The target, a NUDIX domain-containing protein from Streptomyces: MSGTDACPVDVTVLLQREDGRVLLVPRPGPLAPPTGVLRHGEPVTARALSEVRRQTGVGVDPGDLEFCHLVHRRTAGGRGRLAVVFTAQRWTGRPRPATVWADPARPPAARTPRTAALLAEFTAGALLSLQGWTVADGGEA

The starting nanobody, numbered sequentially along its chain: QVQLQESGGGLVQAGGSLRLSCAASGSSVSDNLVTWYRQAPGKQREWVATMFSDGSTRYASSVEGRFTLSRDNAKNTVYLQMNSLKPEDTAVYYCNLYRDSENYWGQGTQVTVSS

A model of the two together, with the target as the first chain:
């Protein structure tokens, strides 16, 4: 099958401070945790580390990256995406100034609905979330 | 306690300009994340623009190039300069300040753009 039939994979990292707050970055638009799209030919953890450095300026050692959560999301167009969510509690350097440390239970209003859902699932301790796959009379969310 | 007061709304012809103000008390606009939202009748609240504590800004695509954030730290006020206004900019505009994991909101100011 062509590459257009493949399920894209997003990689997200929650950098979590000792007080439980997580780092949100400015994207074009509202705040979100560092996220990127997995590329062919790379391990998922390499994408995670690269996106953290690119979006926040800090470096995470591979041994400090921990799996957190898998999200299977149905997009508005009816296609699916997977999101692999990692956490890290140690890093080197300081985040760029235009970033925000946020309580995942009470995030800033300036975040996407997708970010709000992710943070709620994180605070609930979910290991797997199905977003938009609920069945109601042949429909989907 | 943190309080926000928006002002500067009104009725304006399409193509016109308005400057909204968000005056804060109980917390500094320069130390916190300050965001403008708007809500048109029957619609969900929409993010408009955010000013970070370092003075950097981000805008929604629907307003980028037309709206500009600025602040006056001595007056503890954030401004939203709205140029080239369109009827679809009609909404109640709200200021939000995020401090210590709390969102503080003002009461809003009405902007109406007539065609």
């Amino acid at each position: 099958m062509s590459g257009t039939d493949a399920c894209p994979v997003d990689v997200t990292v929650l950098l979590q401070r000792e007080d439980g707050r997580v780092l949100l970055v400015p994207r074009p638009g509202p705040l979100a945790p560092p996220t990127g799209v997995l590329r062919h030919g790379e391990p998922v953890t390499a994408r995670a580390l690269s996106e953290v450095r690119r979006q926040t300026g800090v470096g995470v050692d591979p041994g400090d990256l921990e799996f957190c959560h898998l999200v299977h999301r149905r997009t508005a167009g009816g296609r699916g995406r997977l999101a692999v969510v990692f956490t890290a509690q140690r890093w080197t350097g300081r985040p760029r100034p235009a970033t925000v440390w946020a309580d995942p239970a009470r995030p800033p209003a300036a975040r996407t609905p997708r970010t709000a859902a992710l943070l709620a699932e994180f605070t609930a301790g979910a290991l797997l979330s199905l977003q938009g796959w609920t069945v109601a009379d042949g429909g989907e969310a | 306690q943190v309080q926000l007061q928006e002002s500067g709304g009104g009725l304006v012809q399409a193509g016109g300009s308005l400057r909204l103000s968000c005056a804060a008390s109980g917390s500094s606009v320069s130390d916190n994340l300050v965001t403008w939202y708007r809500q048109a009748p029957g619609k969900q609240r929409e993010w408009v623009a955010t000013m970070f504590s370092d003075g950097s800004t981000r805008y929604a695509s629907s307003v980028e190039g037309r709206f500009t954030l600025s602040r006056d730290n001595a007056k503890n006020t954030v401004y939203l300069q709205m140029n080239s206004l369109k009827p679809e900019d009609t909404a109640v505009y709200y200021c939000n300040l995020y401090r210590d994991s709390e969102n503080y909101w003002g009461q809003g100011t009405q902007v109406t753009v007539s065609s």

The site was mostly loops rich in proline and alanine. Target Pro26, Pro30 and Pro97 met the nanobody's CDR2 and nearby framework, while target Arg106 through Ala110 met CDR3, CDR1 and more framework. Target Val100, on a strand, touched all three CDRs. All structures and binding effects here were computed rather than measured.

The starting design served as the reference, and each change is to a binder residue. The first variant combined Thr35→Ile in CDR1 with Glu102→Asp in CDR3. The threonine had rested against target Ala110, and the glutamate had formed a salt bridge with target Arg106. Predicted binding was much weaker, and no reliable pose emerged. The shorter aspartate may have fallen short of the arginine, or isoleucine may have crowded the alanine.

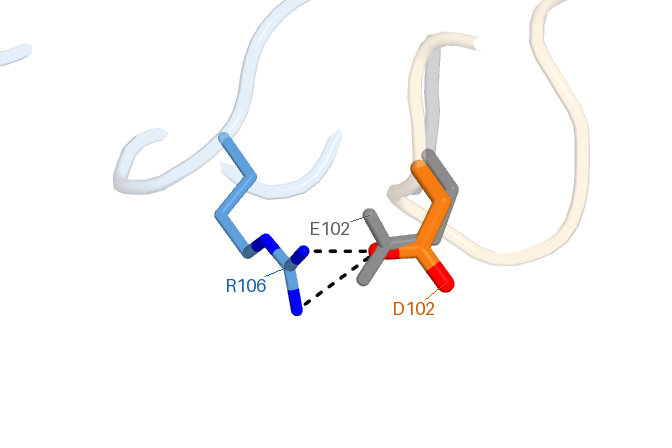
Glu102→Asp beside target Arg106, with the old side chain gray, the new one orange and the target blue. Throughout, dashed lines are the polar contacts of just the one model drawn; the discussion ignores those that don't recur across predictions.

Next came Leu33→Ala, Phe52→Val and Tyr98→Leu, one in each CDR. All three original residues had touched target Val100. Phe52 had also covered target Pro26, Leu31 and Ala98, while Tyr98 had lain against target Pro107 and Pro108 and hydrogen-bonded to the Arg106 backbone. This variant was far inferior by the score and could not be placed with confidence. Shrinking all three probably removed too much nonpolar surface.

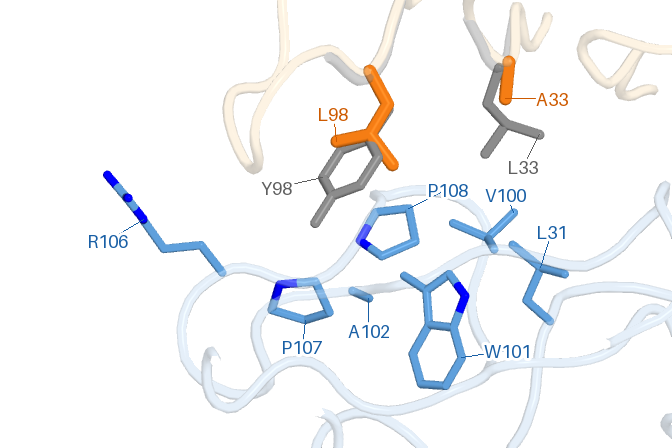
Tyr98→Leu and Leu33→Ala, overlaid on the reference pose near target Val100, Pro107 and Pro108.

Phe52→Tyr added a hydroxyl to that CDR2 ring, alongside Ser101→His and Asn103→Trp in CDR3. The serine had sat against target Asp103 and Arg106. The asparagine had touched target Pro108 and hydrogen-bonded to the backbone of target Pro107 and Ala109. Predicted binding was sharply reduced. With no dependable pose, crowding by the larger side chains was only a plausible explanation.

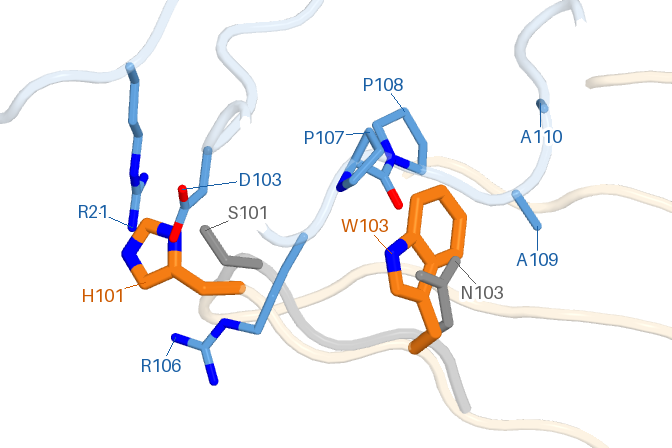
Ser101→His and Asn103→Trp, overlaid on the reference pose near target Asp103, Arg106 and Ala109.

Within CDR3, Tyr98→Ile replaced the ring lying on target Pro107 and Pro108, and Ser101→Lys replaced the serine beside target Asp103 and Arg106. The pair gave far weaker predicted binding and an uncertain placement. Isoleucine has neither ring nor hydroxyl, and lysine may have been repelled by the arginine despite the nearby aspartate.

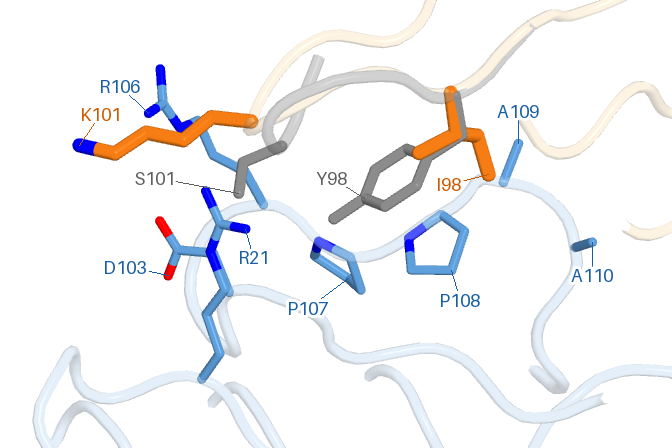
Tyr98→Ile and Ser101→Lys, overlaid on the reference pose near target Asp103, Arg106 and Pro107.

Another variant paired Ser56→Phe, at a CDR2 position that grazed target Ala98, with Tyr98→Leu at the contact with target Pro107 and Pro108. By the score it was greatly inferior, and its contacts could not be trusted. The missing tyrosine was a recurring suspect, though the bulky phenylalanine could also have been responsible.

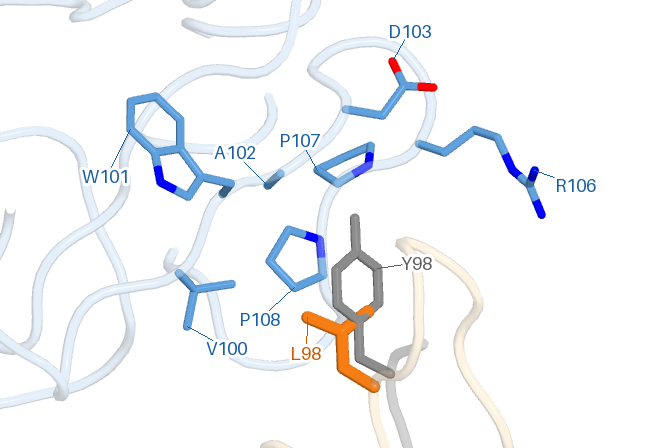
Tyr98→Leu with target Val100, Arg106, Pro107 and Pro108.

Asn103→Ile was tried alone, replacing the CDR3 residue that bonded to the backbone of target Pro107 and Ala109. Predicted binding was greatly reduced, leaving no convincing pose. Isoleucine is similar in size to asparagine, but its side chain cannot hydrogen-bond. The exposed backbone of this target loop probably needed a polar partner.

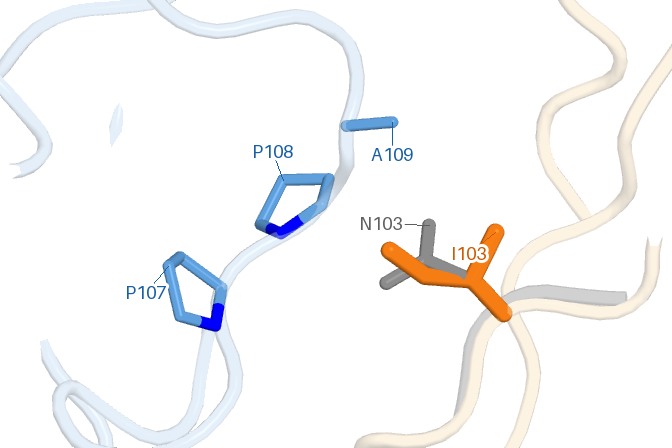
Asn103→Ile, overlaid on the reference pose near target Pro107, Pro108 and Ala109.

Leu33→Ile, Phe52→Leu and Tyr98→Gly changed the side chains gathered around target Val100. The result was much weaker predicted binding, without a settled pose. The first two changes kept their hydrophobic character, but both aromatic rings were gone, and glycine may also have loosened CDR3.

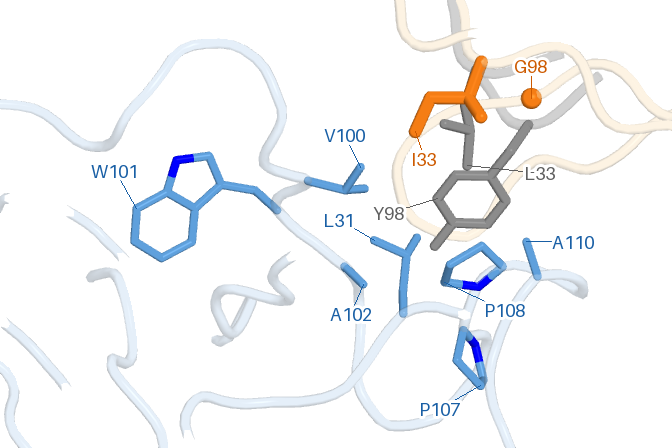
Tyr98→Gly and Leu33→Ile, overlaid on the reference pose near target Leu31, Val100 and Pro108.

Tyr98→Arg and Ser101→Phe altered two CDR3 residues that had both contacted target Arg106. This combination proved far inferior by the score, and its position on the target was unresolved. A positive charge near that arginine may have been unfavorable, as may a large ring in the space of a serine.

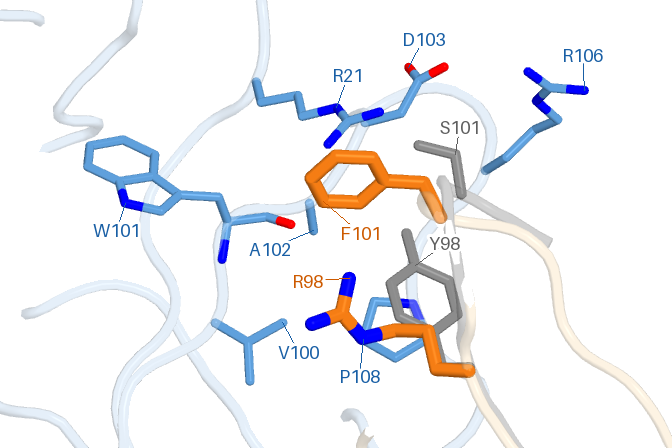
Tyr98→Arg and Ser101→Phe, overlaid on the reference pose near target Val100, Asp103 and Arg106.

Thr50→Ala in CDR2 and Asn96→Arg in CDR3 changed residues that only brushed target Ala110 and Ala109, respectively. With them, Ser101→Gly removed the side chain beside target Asp103 and Arg106. Predicted binding was heavily reduced, so the starting design remained the reference. No trustworthy pose showed why, although arginine might have been hard to fit against the alanine-rich loop.

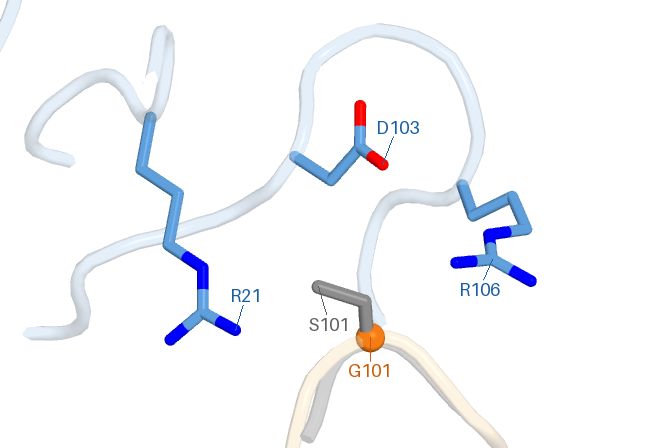
Ser101→Gly, overlaid on the reference pose near target Arg21, Asp103 and Arg106.

Thr50→Leu and Ser53→Pro in CDR2 came with Asp100→Glu in CDR3. The threonine had lightly touched target Ala110, the aspartate had grazed target Arg21, and the serine had no consistent partner. Predicted binding was stronger, and this variant became the reference. The new residues made the same marginal contacts as the old, which did not explain the gain. Elsewhere, binder Phe52 reached target Thr99, and binder Tyr98 added a hydrogen bond to the backbone of target Asp103. The loops may have settled differently, perhaps stiffened by proline, but no change was isolated.

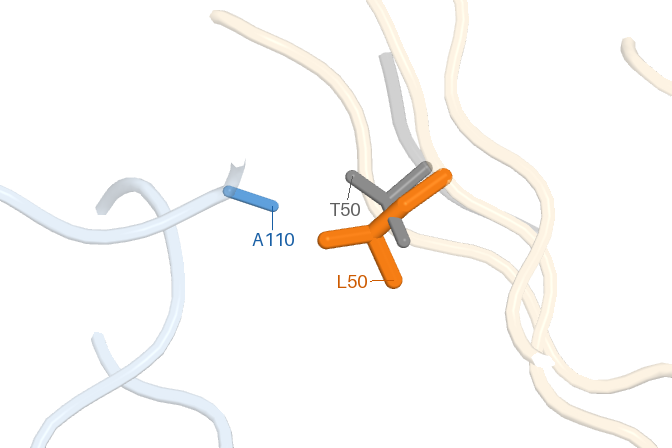
Thr50→Leu beside target Ala110.

On that background, Leu33→Phe enlarged the CDR1 residue resting on target Val100. It made predicted binding much weaker. The phenylalanine nevertheless kept that contact and also reached target Leu31, Pro108 and Ala110, so the contacts alone did not account for the loss. The ring may have wedged into a space better sized for leucine, disturbing the fit around it.

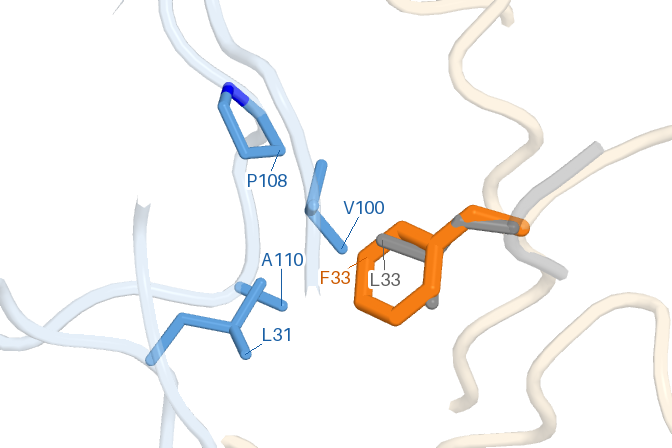
Leu33→Phe among target Leu31, Val100, Pro108 and Ala110.

Asn96→Leu and Tyr98→Thr followed in CDR3. The asparagine had just reached target Ala109. The tyrosine had covered target Val100, Pro107 and Pro108 while bonding to the backbone of target Asp103 and Arg106. The variant was markedly inferior by the score, with no credible pose. Threonine retains a hydroxyl, but was probably too short to put it where tyrosine had.

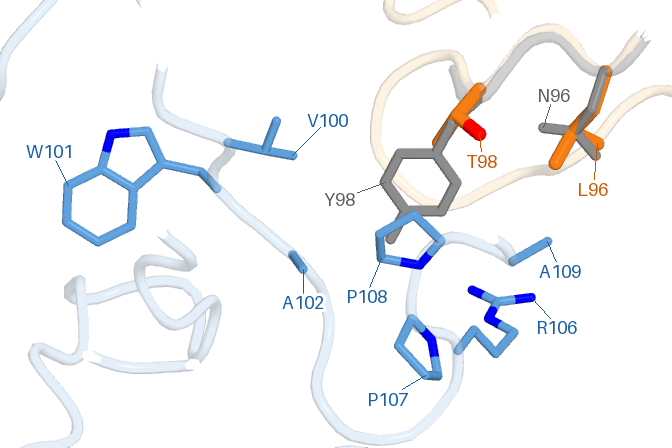
Tyr98→Thr and Asn96→Leu, overlaid on the reference pose near target Arg106, Pro108 and Ala109.

Thr35→Val swapped a hydroxyl for a methyl at what was now a light contact with target Ala110, and Ser101→Phe replaced the serine against target Asp103 and Arg106. Predicted binding was far weaker, and the complex was poorly defined. Since valine nearly matches threonine in shape, the ring in a charged neighborhood seemed the likelier cause, though the threonine hydroxyl may also have mattered.

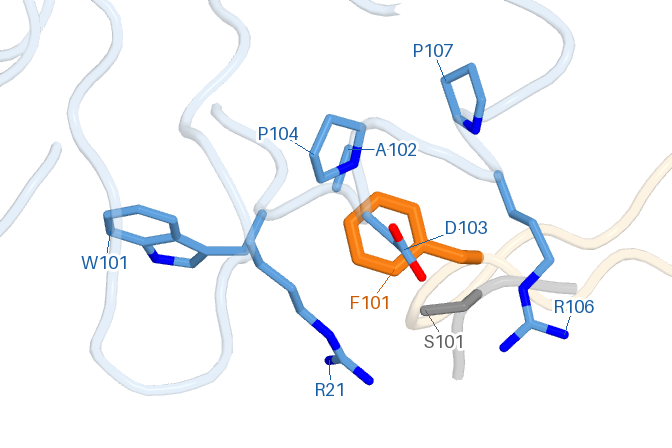
Ser101→Phe, overlaid on the reference pose near target Arg21, Asp103 and Arg106.

Asp54→Ser was a single change to a CDR2 residue that had leaned on target Pro97. Predicted binding improved, and the change was carried into the reference. Serine kept the contact and added a hydrogen bond to that proline's backbone. A hydroxyl can donate to a carbonyl, whereas a charged aspartate cannot, which likely contributed. Binder Ser56 also settled against target Ala98, and binder Ser101 gained a hydrogen bond to target Asp103. Binder Leu33 and Tyr98 both lost contact with target Val100, the leucine now meeting target Pro108.

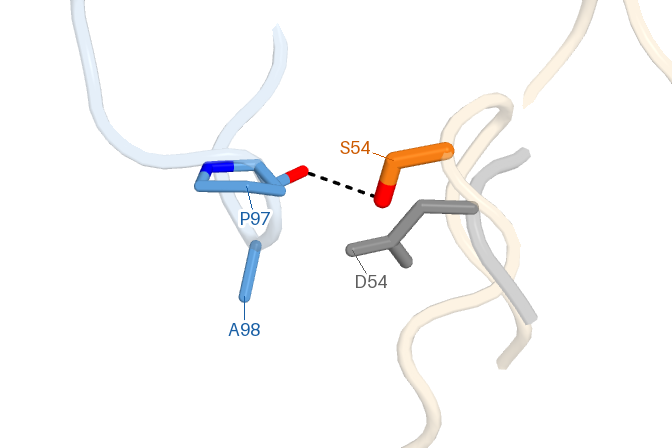
Asp54→Ser beside target Pro97 and Ala98.

Phe52→Leu, Arg58→Met and Tyr98→Val were then made together. In CDR2, the phenylalanine had spanned target Pro26, Leu31 and Ala98 through Val100, and the arginine had touched target Pro26 and bonded to its backbone. The tyrosine had lain against target Ala102, Pro107 and Pro108, keeping its backbone bonds. Predicted binding was severely reduced, and no pose was reliable. Smaller aliphatic side chains presumably could replace neither the broad rings nor the hydrogen bonds.

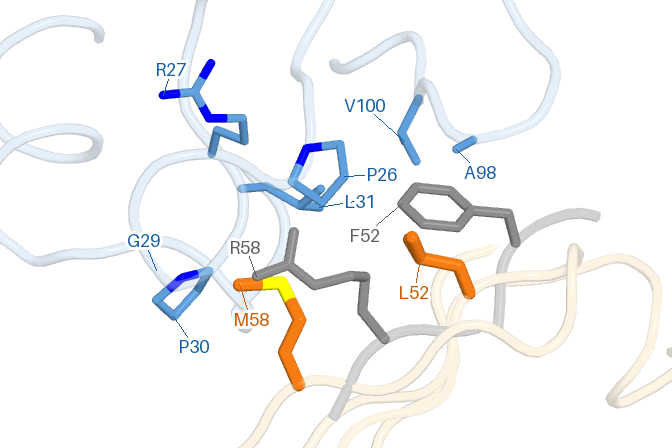
Phe52→Leu and Arg58→Met near target Pro26, Leu31, Ala98 and Val100.

Val29→Ile and Asp31→Gly changed two CDR1 residues with no persistent target contact. The variant was superior by the score and became the reference. Neither new residue engaged the target steadily, but binder Pro53 now rested on target Val100. An indirect effect on loop shape or charge was possible, although the contacts left the cause open.

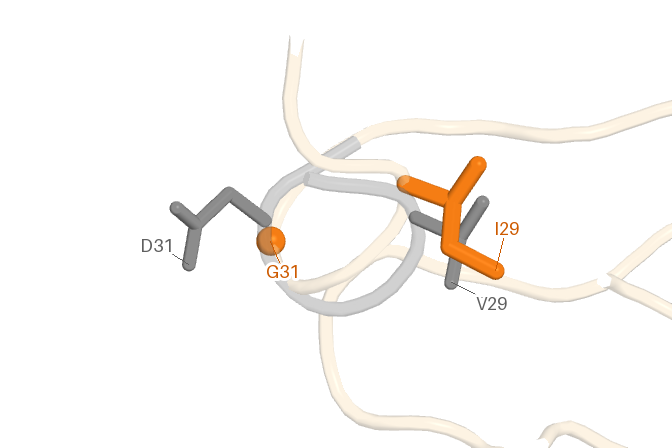
Val29→Ile and Asp31→Gly, with no target residue close enough to be drawn.

That variant was the best overall, carrying Val29→Ile, Asp31→Gly, Thr50→Leu, Ser53→Pro, Asp54→Ser and Asp100→Glu. Its predicted binding was much stronger than the starting design's, and its interface was modelled with confidence.

Its sequence: QVQLQESGGGLVQAGGSLRLSCAASGSSISGNLVTWYRQAPGKQREWVALMFPSGSTRYASSVEGRFTLSRDNAKNTVYLQMNSLKPEDTAVYYCNLYRESENYWGQGTQVTVSS

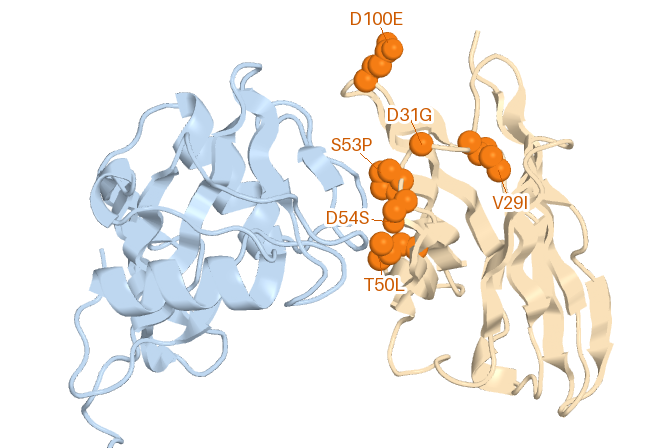
The whole final complex, with the target pale blue, the binder pale orange and side chains that differ from the start as orange spheres.

For this target, the predictions favored broad aromatic contacts combined with polar groups that bond to exposed backbone. Binder Phe52 covered the patch around target Pro26, Leu31 and Val100, and binder Tyr98 supplied both a ring and hydrogen bonds along target Ala102 to Pro108. Every variant replacing either fared much worse, although neither was changed alone. Single changes gave clearer support for asparagine at binder position 103, a small hydrogen-bond donor at 54, and leucine over phenylalanine at 33.

The favored design also kept a small, polar Ser101 beside target Arg21 and Asp103, and an acidic Glu102 opposite target Arg106. Its Leu50 and Pro53 ended up against target Leu31 and Val100, respectively. Its framework residues Tyr37, Trp47 and Trp105 contributed contacts but were never varied. The predictions argued against trimming the aromatic anchors, adding bulk at binder positions 33 or 101, and putting a hydrophobic side chain at binder position 103, where the target's backbone offered hydrogen bonds.